# Shaping a nanobody against a Sphingopyxis DUF6894 protein

The target is a DUF6894 domain-containing protein from Sphingopyxis.

Target sequence: MPRFFFHLFDGAEEIDAQGSELDDDASALREAIRFGGGLLRDDPDMLVRDQGLRINVTDESGELNCALIVQIVDAKWRPPPGG

Starting nanobody, numbered sequentially along the chain: EVQLLESGGGLVQPGGSLRLSCAASGFFFLFHGMSWVRQAPGKGPEWVSGITAGRGKTYYARSVKGRFTISRDNSKNTLYLQMNSLRAEDTAVYYCAREAEDADFSEDNLDFDYRGQGTLVTVSS

In silico complex, binder last:
């Protein structure tokens, strides 16, 4: 059974040192989506306060499997020129 | 299997302090809200304090606000309750509880999907 690690960035970094055994990559992705949704439901102000939410899902070797990224885009704001 | 194991209870005099711990295993601790619930002898359960997933936003029952502090250490899968300025009415068995998915962190919501066996706190002269 593969072990997946769910690392949270919500203005600070919370590293999952223990991990969880899940059936497959699809299961890990679903759990990341469920976790992100729960965080936003319980504290919707975090997206404004922390400029986004990121959950990185890694395997035992530390290799990135997938990531959930949630951001607020203000339609009236224009990004500065690159660089 | 979900397991919640409370510790740190005991006998303490009024005005004293205790720190309760709850070791969690068998689930994704980082991504679950957690609460402390207490039950005094002959009474129904009473929600004490809760903390949301992640770094955690904290919530307190009015009877303990300013005296109790809930916290979590996600690297150790451990929930804590620091209890200061203890009073006789704080005497109860304290339970660590995992919040149900749609739970509301309030005095009126006791919707928990798992709880531990509890740790006894006695506040007596």
């Amino acid at each position: 059974m593969p072990r997946f690690f769910f690392h949270l960035f919500d203005g600070a970094e919370e590293i999952d040192a223990q991990g969880s055994e899940l059936d497959d990559d699809a299961s890990a992705l679903r759990e990341a989506i469920r976790f992100g949704g729960g965080l936003l439901r319980d504290d919707p102000d975090m997206l404004v306060r922390d400029q986004g939410l990121r959950i990185n899902v890694t395997d035992e070797s530390g290799e990135l499997n997938c990531a959930l990224i949630v951001q607020i885009v203000d339609a009236k704001w224009r990004p500065p020129p690159g660089g | 299997e979900v397991q919640l194991l409370e510790s740190g209870g005991g006998l303490v005099q009024p005005g004293g302090s205790l720190r309760l711990s709850c070791a969690a295993s068998g689930f994704f601790f980082l991504f679950h809200g957690m609460s402390w619930v207490r039950q005094a002898p002959g009474k129904g359960p009473e929600w004490v304090s809760g903390i949301t997933a992640g770094r955690g936003k904290t919530y307190y029952a009015r009877s303990v606000k300013g005296r109790f502090t809930i916290s979590r250490d996600n690297s150790k899968n451990t929930l804590y309750l620091q209890m200061n300025s203890l009073r006789a009415e704080d005497t109860a068995v304290y339970y660590c509880a995992r919040e149900a998915e749609d739970a509301d962190f309030s005095e009126d919501n006791l919707d928990f999907d798992y709880r531990g066996q509890g740790t006894l706190v006695t506040v007596s002269s």

All structures and binding effects described here are predicted by computation, and none is measured.

## CDR1 and CDR2

What happens when the binder takes Gly33→Arg in CDR1?

The variant scores far above the starting design and becomes the template, the best design so far, on which further changes are made. Glycine has no stable contact, whereas arginine lies against target Asp42 and forms a salt bridge with it. This charge pairing probably drives the gain, perhaps helped by new contacts of binder Phe28 with target Gly19 and binder Lys57 with target Asp43.

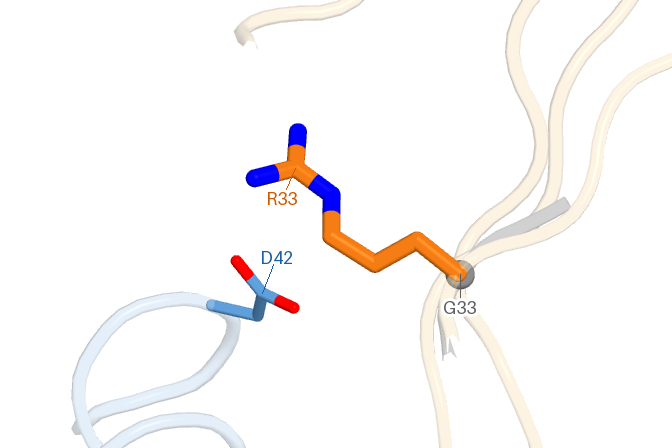
Gly33→Arg beside target Asp42, with the old side chain in gray, the new one in orange and the target in blue. The close-ups each come from a single predicted structure, whose polar contacts are dashed; only those that persist from model to model count as bonds in the text.

How does Phe28→Leu in CDR1 fare together with Thr52→Phe and Arg55→Lys in CDR2?

The combination ranks worse and is dropped. Phe28 reaches target Phe4, Phe6, Gly19, Ser20, Leu22 and Phe35, of which the smaller leucine retains only Phe6 and Phe35. Lys55 keeps the salt bridge to target Asp50 but loses the one to Asp10, while Phe52 sets a nonpolar ring against charged target Asp42. Any of these could contribute.

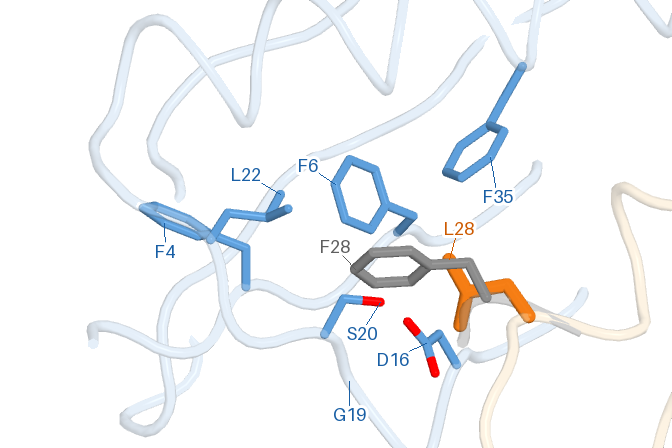
Phe28→Leu among target Phe4, Phe6, Gly19, Ser20, Leu22 and Phe35.

## CDR3

What does Ala103→Gly do in CDR3?

It is predicted to be neutral, so the template keeps alanine. Ala103 has no lasting contact and glycine only grazes target Arg41, suggesting that the methyl group contributes little.

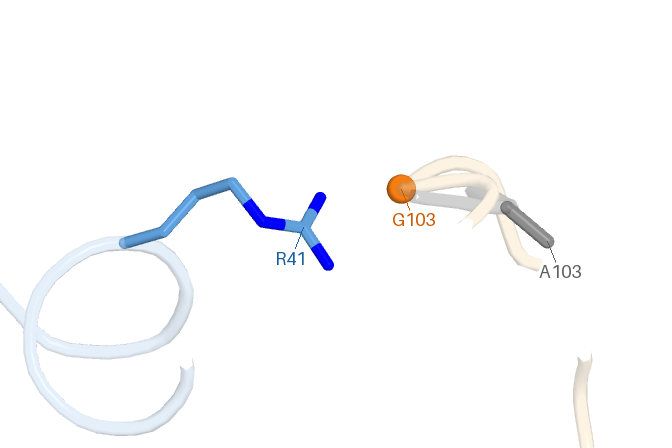
Ala103→Gly near target Arg41, with the old binder laid onto the new pose.

And what of Asp102→Gly, one position earlier?

This variant scores level with the template and is not adopted. Asp102 forms a salt bridge with target Arg41, which glycine merely brushes. That bridge seems dispensable, perhaps because pairing the charges scarcely repays the cost of taking them out of water.

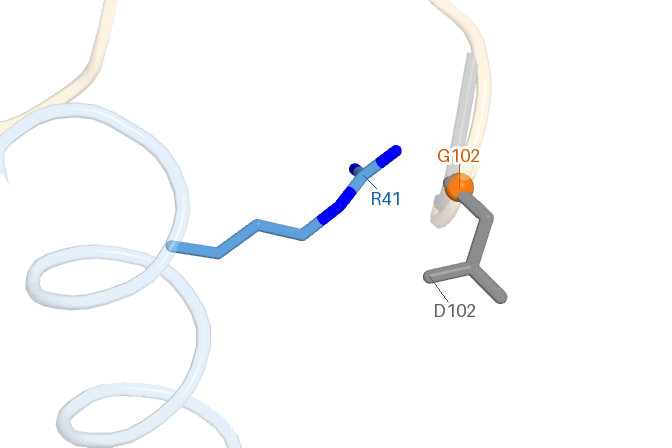
Asp102→Gly next to target Arg41.

## The CDR loops along the target's helix and loops

What follows from combining Thr52→Lys and Ala53→Leu in CDR2 with Asp102→Glu in CDR3?

The variant is far inferior by the score and is set aside. Lys52 adds a hydrogen bond to the backbone of target Asp42, and Leu53 presses against target Phe35, Gly38, Leu39 and Asp42, where alanine made only glancing contact. Meanwhile, Glu102 loses the bridge to target Arg41, binder Phe31 leaves target Leu8, and binder Lys57 leaves target Asp43. Extra bulk in CDR2 may displace its neighbours, though the three effects cannot be separated here.

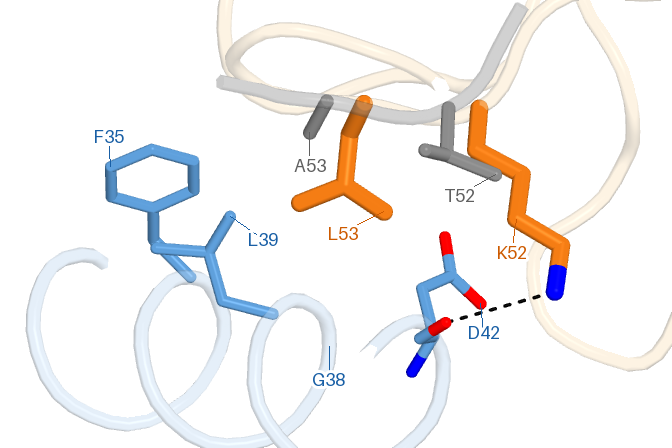
Ala53→Leu and Thr52→Lys with target Phe35, Gly38, Leu39 and Asp42.

Where does a variant land with Phe28→Pro in CDR1 plus Gly54→Ser and Arg55→Lys in CDR2?

It ranks better, and all three changes enter the template. Pro28 covers a smaller patch than phenylalanine, resting on target Asp16, Gly19 and Phe35, and binder Leu30 now reaches Asp16 too. The hydroxyl-bearing Ser54 forms hydrogen bonds with target Asp10 and Glu14. These gains appear to outweigh the loss of Arg55's salt bridges and of binder Asn77's hydrogen bond to target Gln18, but no single change can claim the credit.

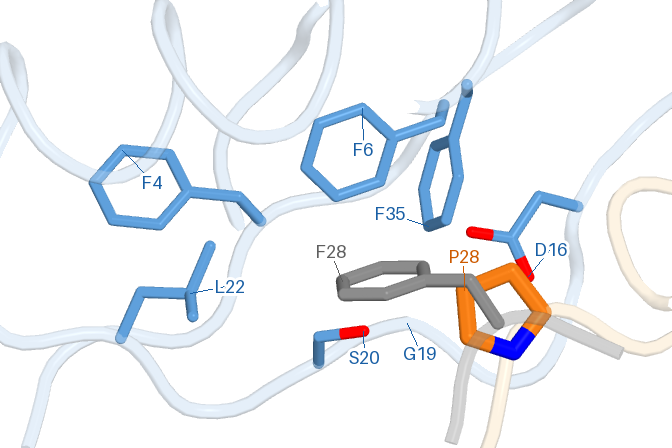
Phe28→Pro amid target Phe4, Phe6, Asp16, Gly19, Ser20, Leu22 and Phe35.

How does CDR1 respond to Pro28→His?

The variant is predicted to bind more weakly, so proline stays. Histidine forms hydrogen bonds with target Asp16 and Ser20 and meets Phe6 and Gln18, but lets go of Phe35. Contacts shift along the loop, with binder Leu30 and Phe31 both losing target Leu8. The new polar bonds may not make up for this altered hydrophobic fit.

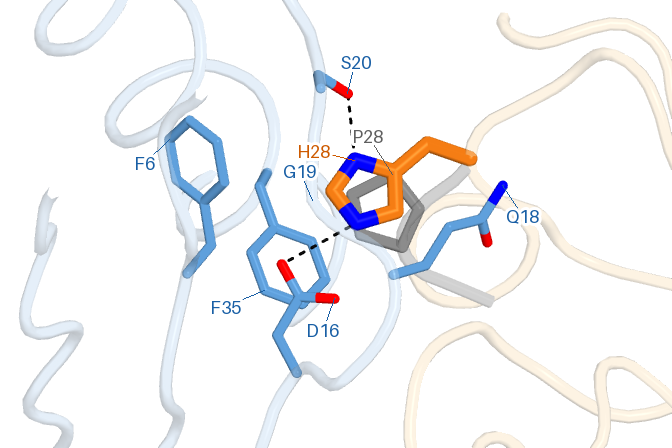
Pro28→His with target Phe6, Asp16, Gln18, Gly19, Ser20 and Phe35.

What is the effect of Lys55→Gln in CDR2?

The ranking is about the same, and lysine is retained. Lys55 only skims target Asp10 in this template, and glutamine sits just as loosely by target Asp10, Ala12 and Glu14. So lightly engaged a side chain apparently does not need its charge.

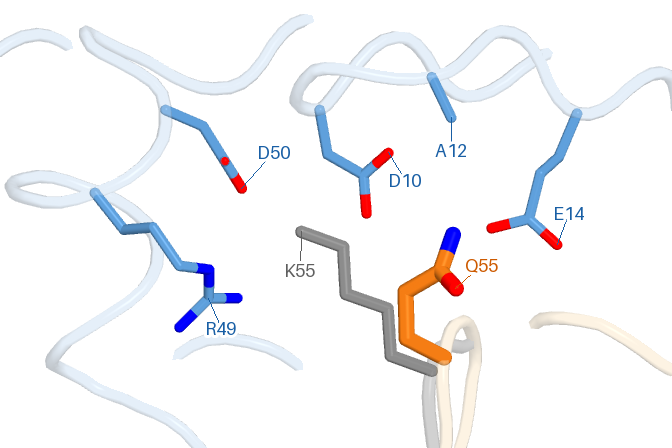
Lys55→Gln near target Asp10, Ala12, Glu14, Arg49 and Asp50.

What comes of Ala53→Gly in the same loop?

The variant is predicted to bind more tightly and becomes the template. Neither residue makes more than faint contact, but with glycine, neighbouring binder Ser54 settles against target Leu39, although binder Lys57 loses a salt bridge to target Asp43. Removing the methyl group may give the loop room or flexibility to fit the helix, which would agree with the poor showing of the Leu53 combination.

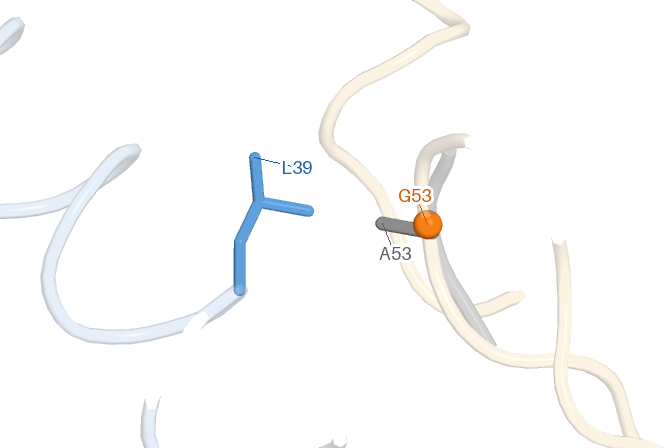
Ala53→Gly beside target Leu39.

## Back to CDR3

How does Ala103→Gly fare on this template?

It is again neutral by the score and is left out. Both residues lie at the fringe of target Arg41. Elsewhere, binder Lys55 gains bonds to target Asp10 and Asp50, and binder Lys57 regains its bridge to target Asp43. The contacts do not explain why these additions bring no benefit.

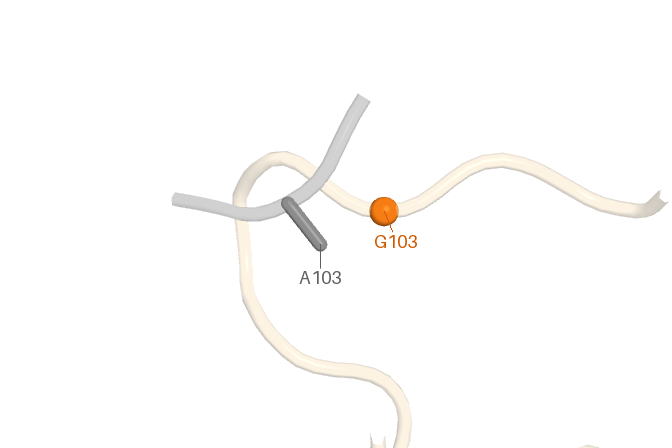
Ala103→Gly, with no target residue close enough to be drawn.

What does Glu99→Leu do near the start of CDR3?

It scores about even with the template, which keeps glutamate. Neither side chain engages the target consistently, which probably explains why exchanging a charge for a hydrophobic group matters so little.

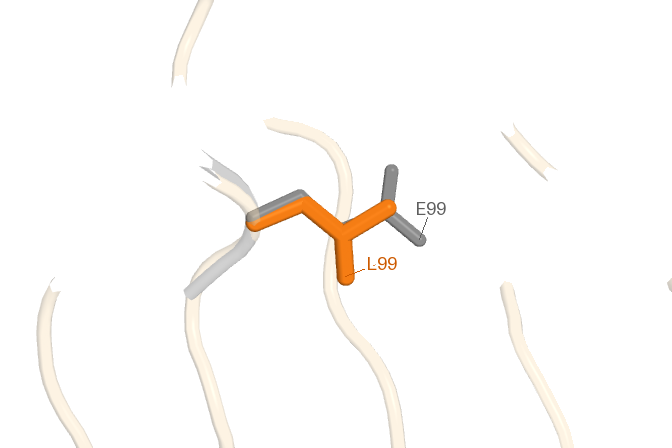
Glu99→Leu, with no target residue within drawing distance.

## CDR1 and CDR2 at the acidic and hydrophobic patches

What results from Arg33→Asp in CDR1?

The change is predicted to be strongly deleterious and is rejected. Arg33 pairs with target Asp42 despite the nearby positive charge of target Arg41. With aspartate, the binder cannot be placed reliably, so its contacts are unknown. Losing the salt bridge and confronting Asp42 with another negative charge is a plausible cause.

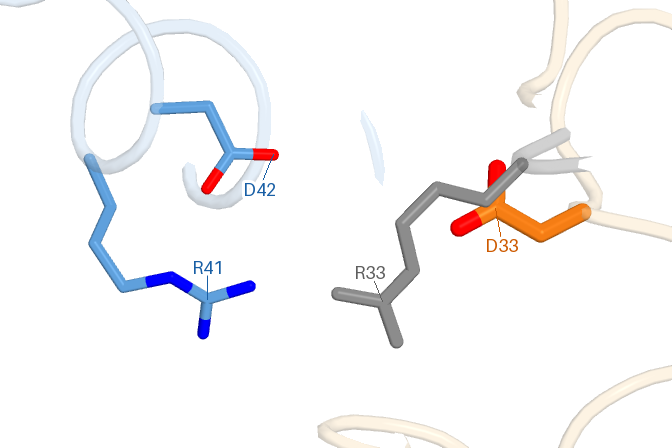
Arg33→Asp with target Arg41 and Asp42.

How does the binder fare with Phe31→Leu in CDR1 alongside Ser54→Trp and Lys55→Leu in CDR2?

It scores far below the template, which stands. In the template, Phe31 nestles among target Phe6, Leu8, Phe35, Leu39 and Ile55, Ser54 forms a hydrogen bond with target Glu14, and Lys55 now pairs with target Asp10. The variant yields no trustworthy binding arrangement. A smaller hydrophobic anchor, a bulky tryptophan and lost polar partners are all possible reasons.

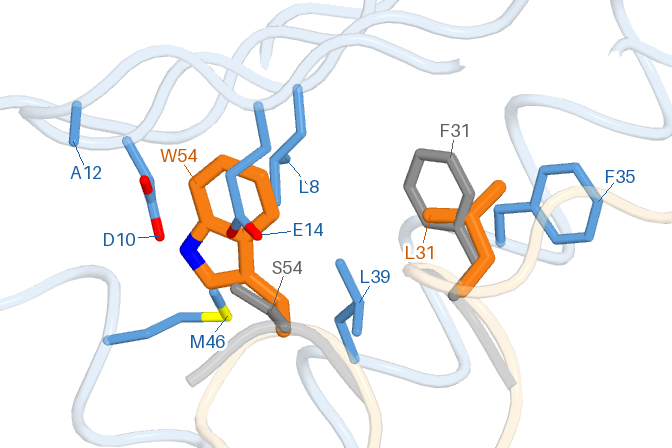
Ser54→Trp and Phe31→Leu laid onto the earlier design's pose, near target Leu8, Asp10, Glu14, Phe35 and Leu39.

What does Thr52→Lys do on its own in CDR2?

It ranks worse, and threonine remains. Both residues lean on target Asp42, and lysine adds a hydrogen bond to its backbone. As in the earlier Lys52 combination, however, binder Lys57 loses touch with target Asp43. The long, positive side chain may crowd or repel Lys57, so a nearby acid does not guarantee that lysine will help.

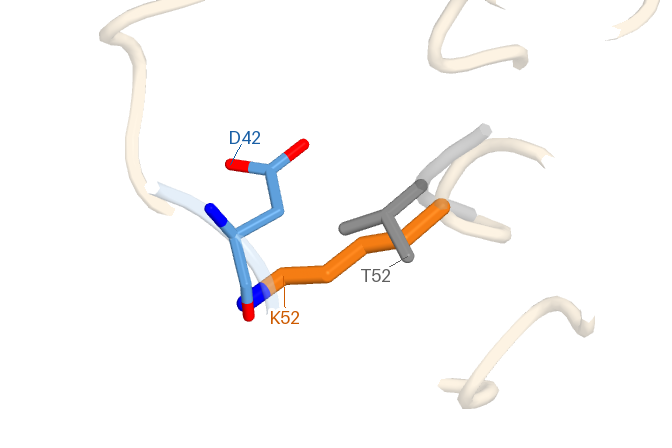
Thr52→Lys next to target Asp42.

Where does Pro28→Leu in CDR1 leave the design?

The variant is predicted to bind far more weakly and is discarded. Leucine keeps target Asp16 and Phe35 and trades Gly19 for Phe6. Around it, binder Gly26 loses its backbone hydrogen bond to target Gln18, while binder Leu30 and His32 part from target Asp16 and Phe35, respectively. These scattered losses suggest that proline's rigid ring helps hold the whole loop in shape.

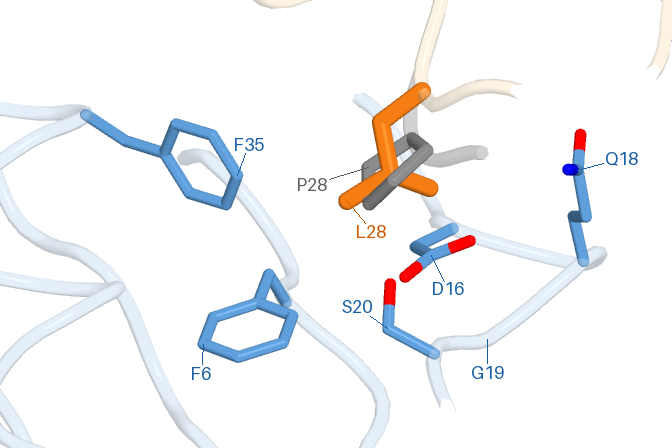
Pro28→Leu among target Phe6, Asp16, Gln18, Gly19, Ser20 and Phe35.

What happens when CDR1 takes Pro28→Tyr, Leu30→His and Arg33→Lys together?

The variant ranks far worse, leaving the template unchanged. Tyr28 forms hydrogen bonds with the target backbone at Phe4 and Ser20, His30 does so at Phe6 while losing Glu14, and Lys33 preserves the bridge to target Asp42. However, binder His32 loses target Phe35, Ser54 its hydrogen bond to target Glu14, and Lys55 its salt bridge to target Asp10. Replacing proline is a likely contributor, given the single changes there, but the other two may share the cost.

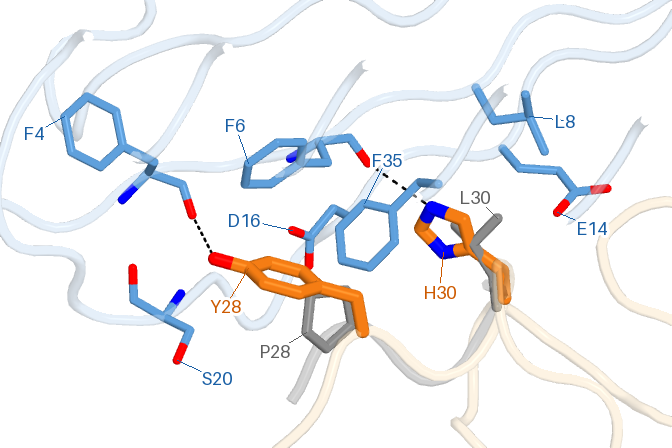
Pro28→Tyr and Leu30→His with target Phe4, Phe6, Leu8, Glu14, Asp16, Ser20 and Phe35.

## The whole interface

The best design overall carries Phe28→Pro, Gly33→Arg, Ala53→Gly, Gly54→Ser and Arg55→Lys. It scores far above the start, and its interface is predicted with confidence.

Its sequence: EVQLLESGGGLVQPGGSLRLSCAASGFPFLFHRMSWVRQAPGKGPEWVSGITGSKGKTYYARSVKGRFTISRDNSKNTLYLQMNSLRAEDTAVYYCAREAEDADFSEDNLDFDYRGQGTLVTVSS

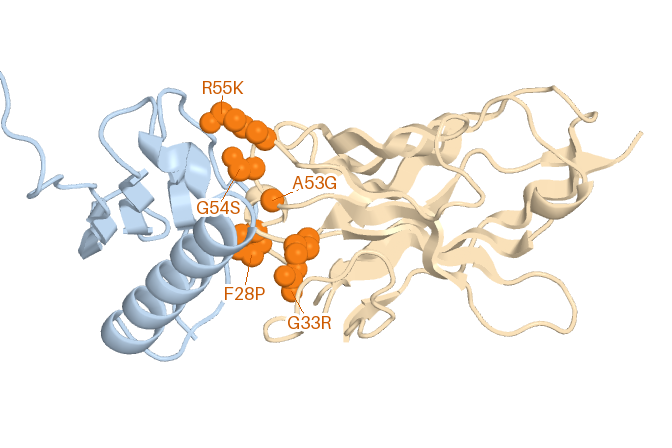
The final complex, with the target pale blue, the binder pale orange and the side chains that differ from the start as orange spheres.

Against this target, the predictions favor a binder that covers the hydrophobic patch with CDR1 and meets the surrounding acids with well-placed polar groups. In CDR1, that means a positive side chain at position 33, with arginine the best supported, opposite target Asp42, and a rigid proline at 28. Nonpolar Leu30 and Phe31 cover the patch around target Leu8, Phe35 and Leu39, although neither is tested alone.

In CDR2, the predictions favor small residues: threonine at 52, glycine at 53 and, on the evidence of combined changes, serine at 54 facing target Glu14. Binder position 55 accepts glutamine as well as lysine, and CDR3 positions 99, 102 and 103 are indifferent to the single changes tried.

The predictions argue against an acid at binder position 33, histidine or leucine in place of Pro28, and lysine at 52. Less certainly, they also disfavor tyrosine at 28 and bulky side chains at 53 or 54. An added hydrogen bond tends to be a poor trade when neighbouring residues lose their contacts.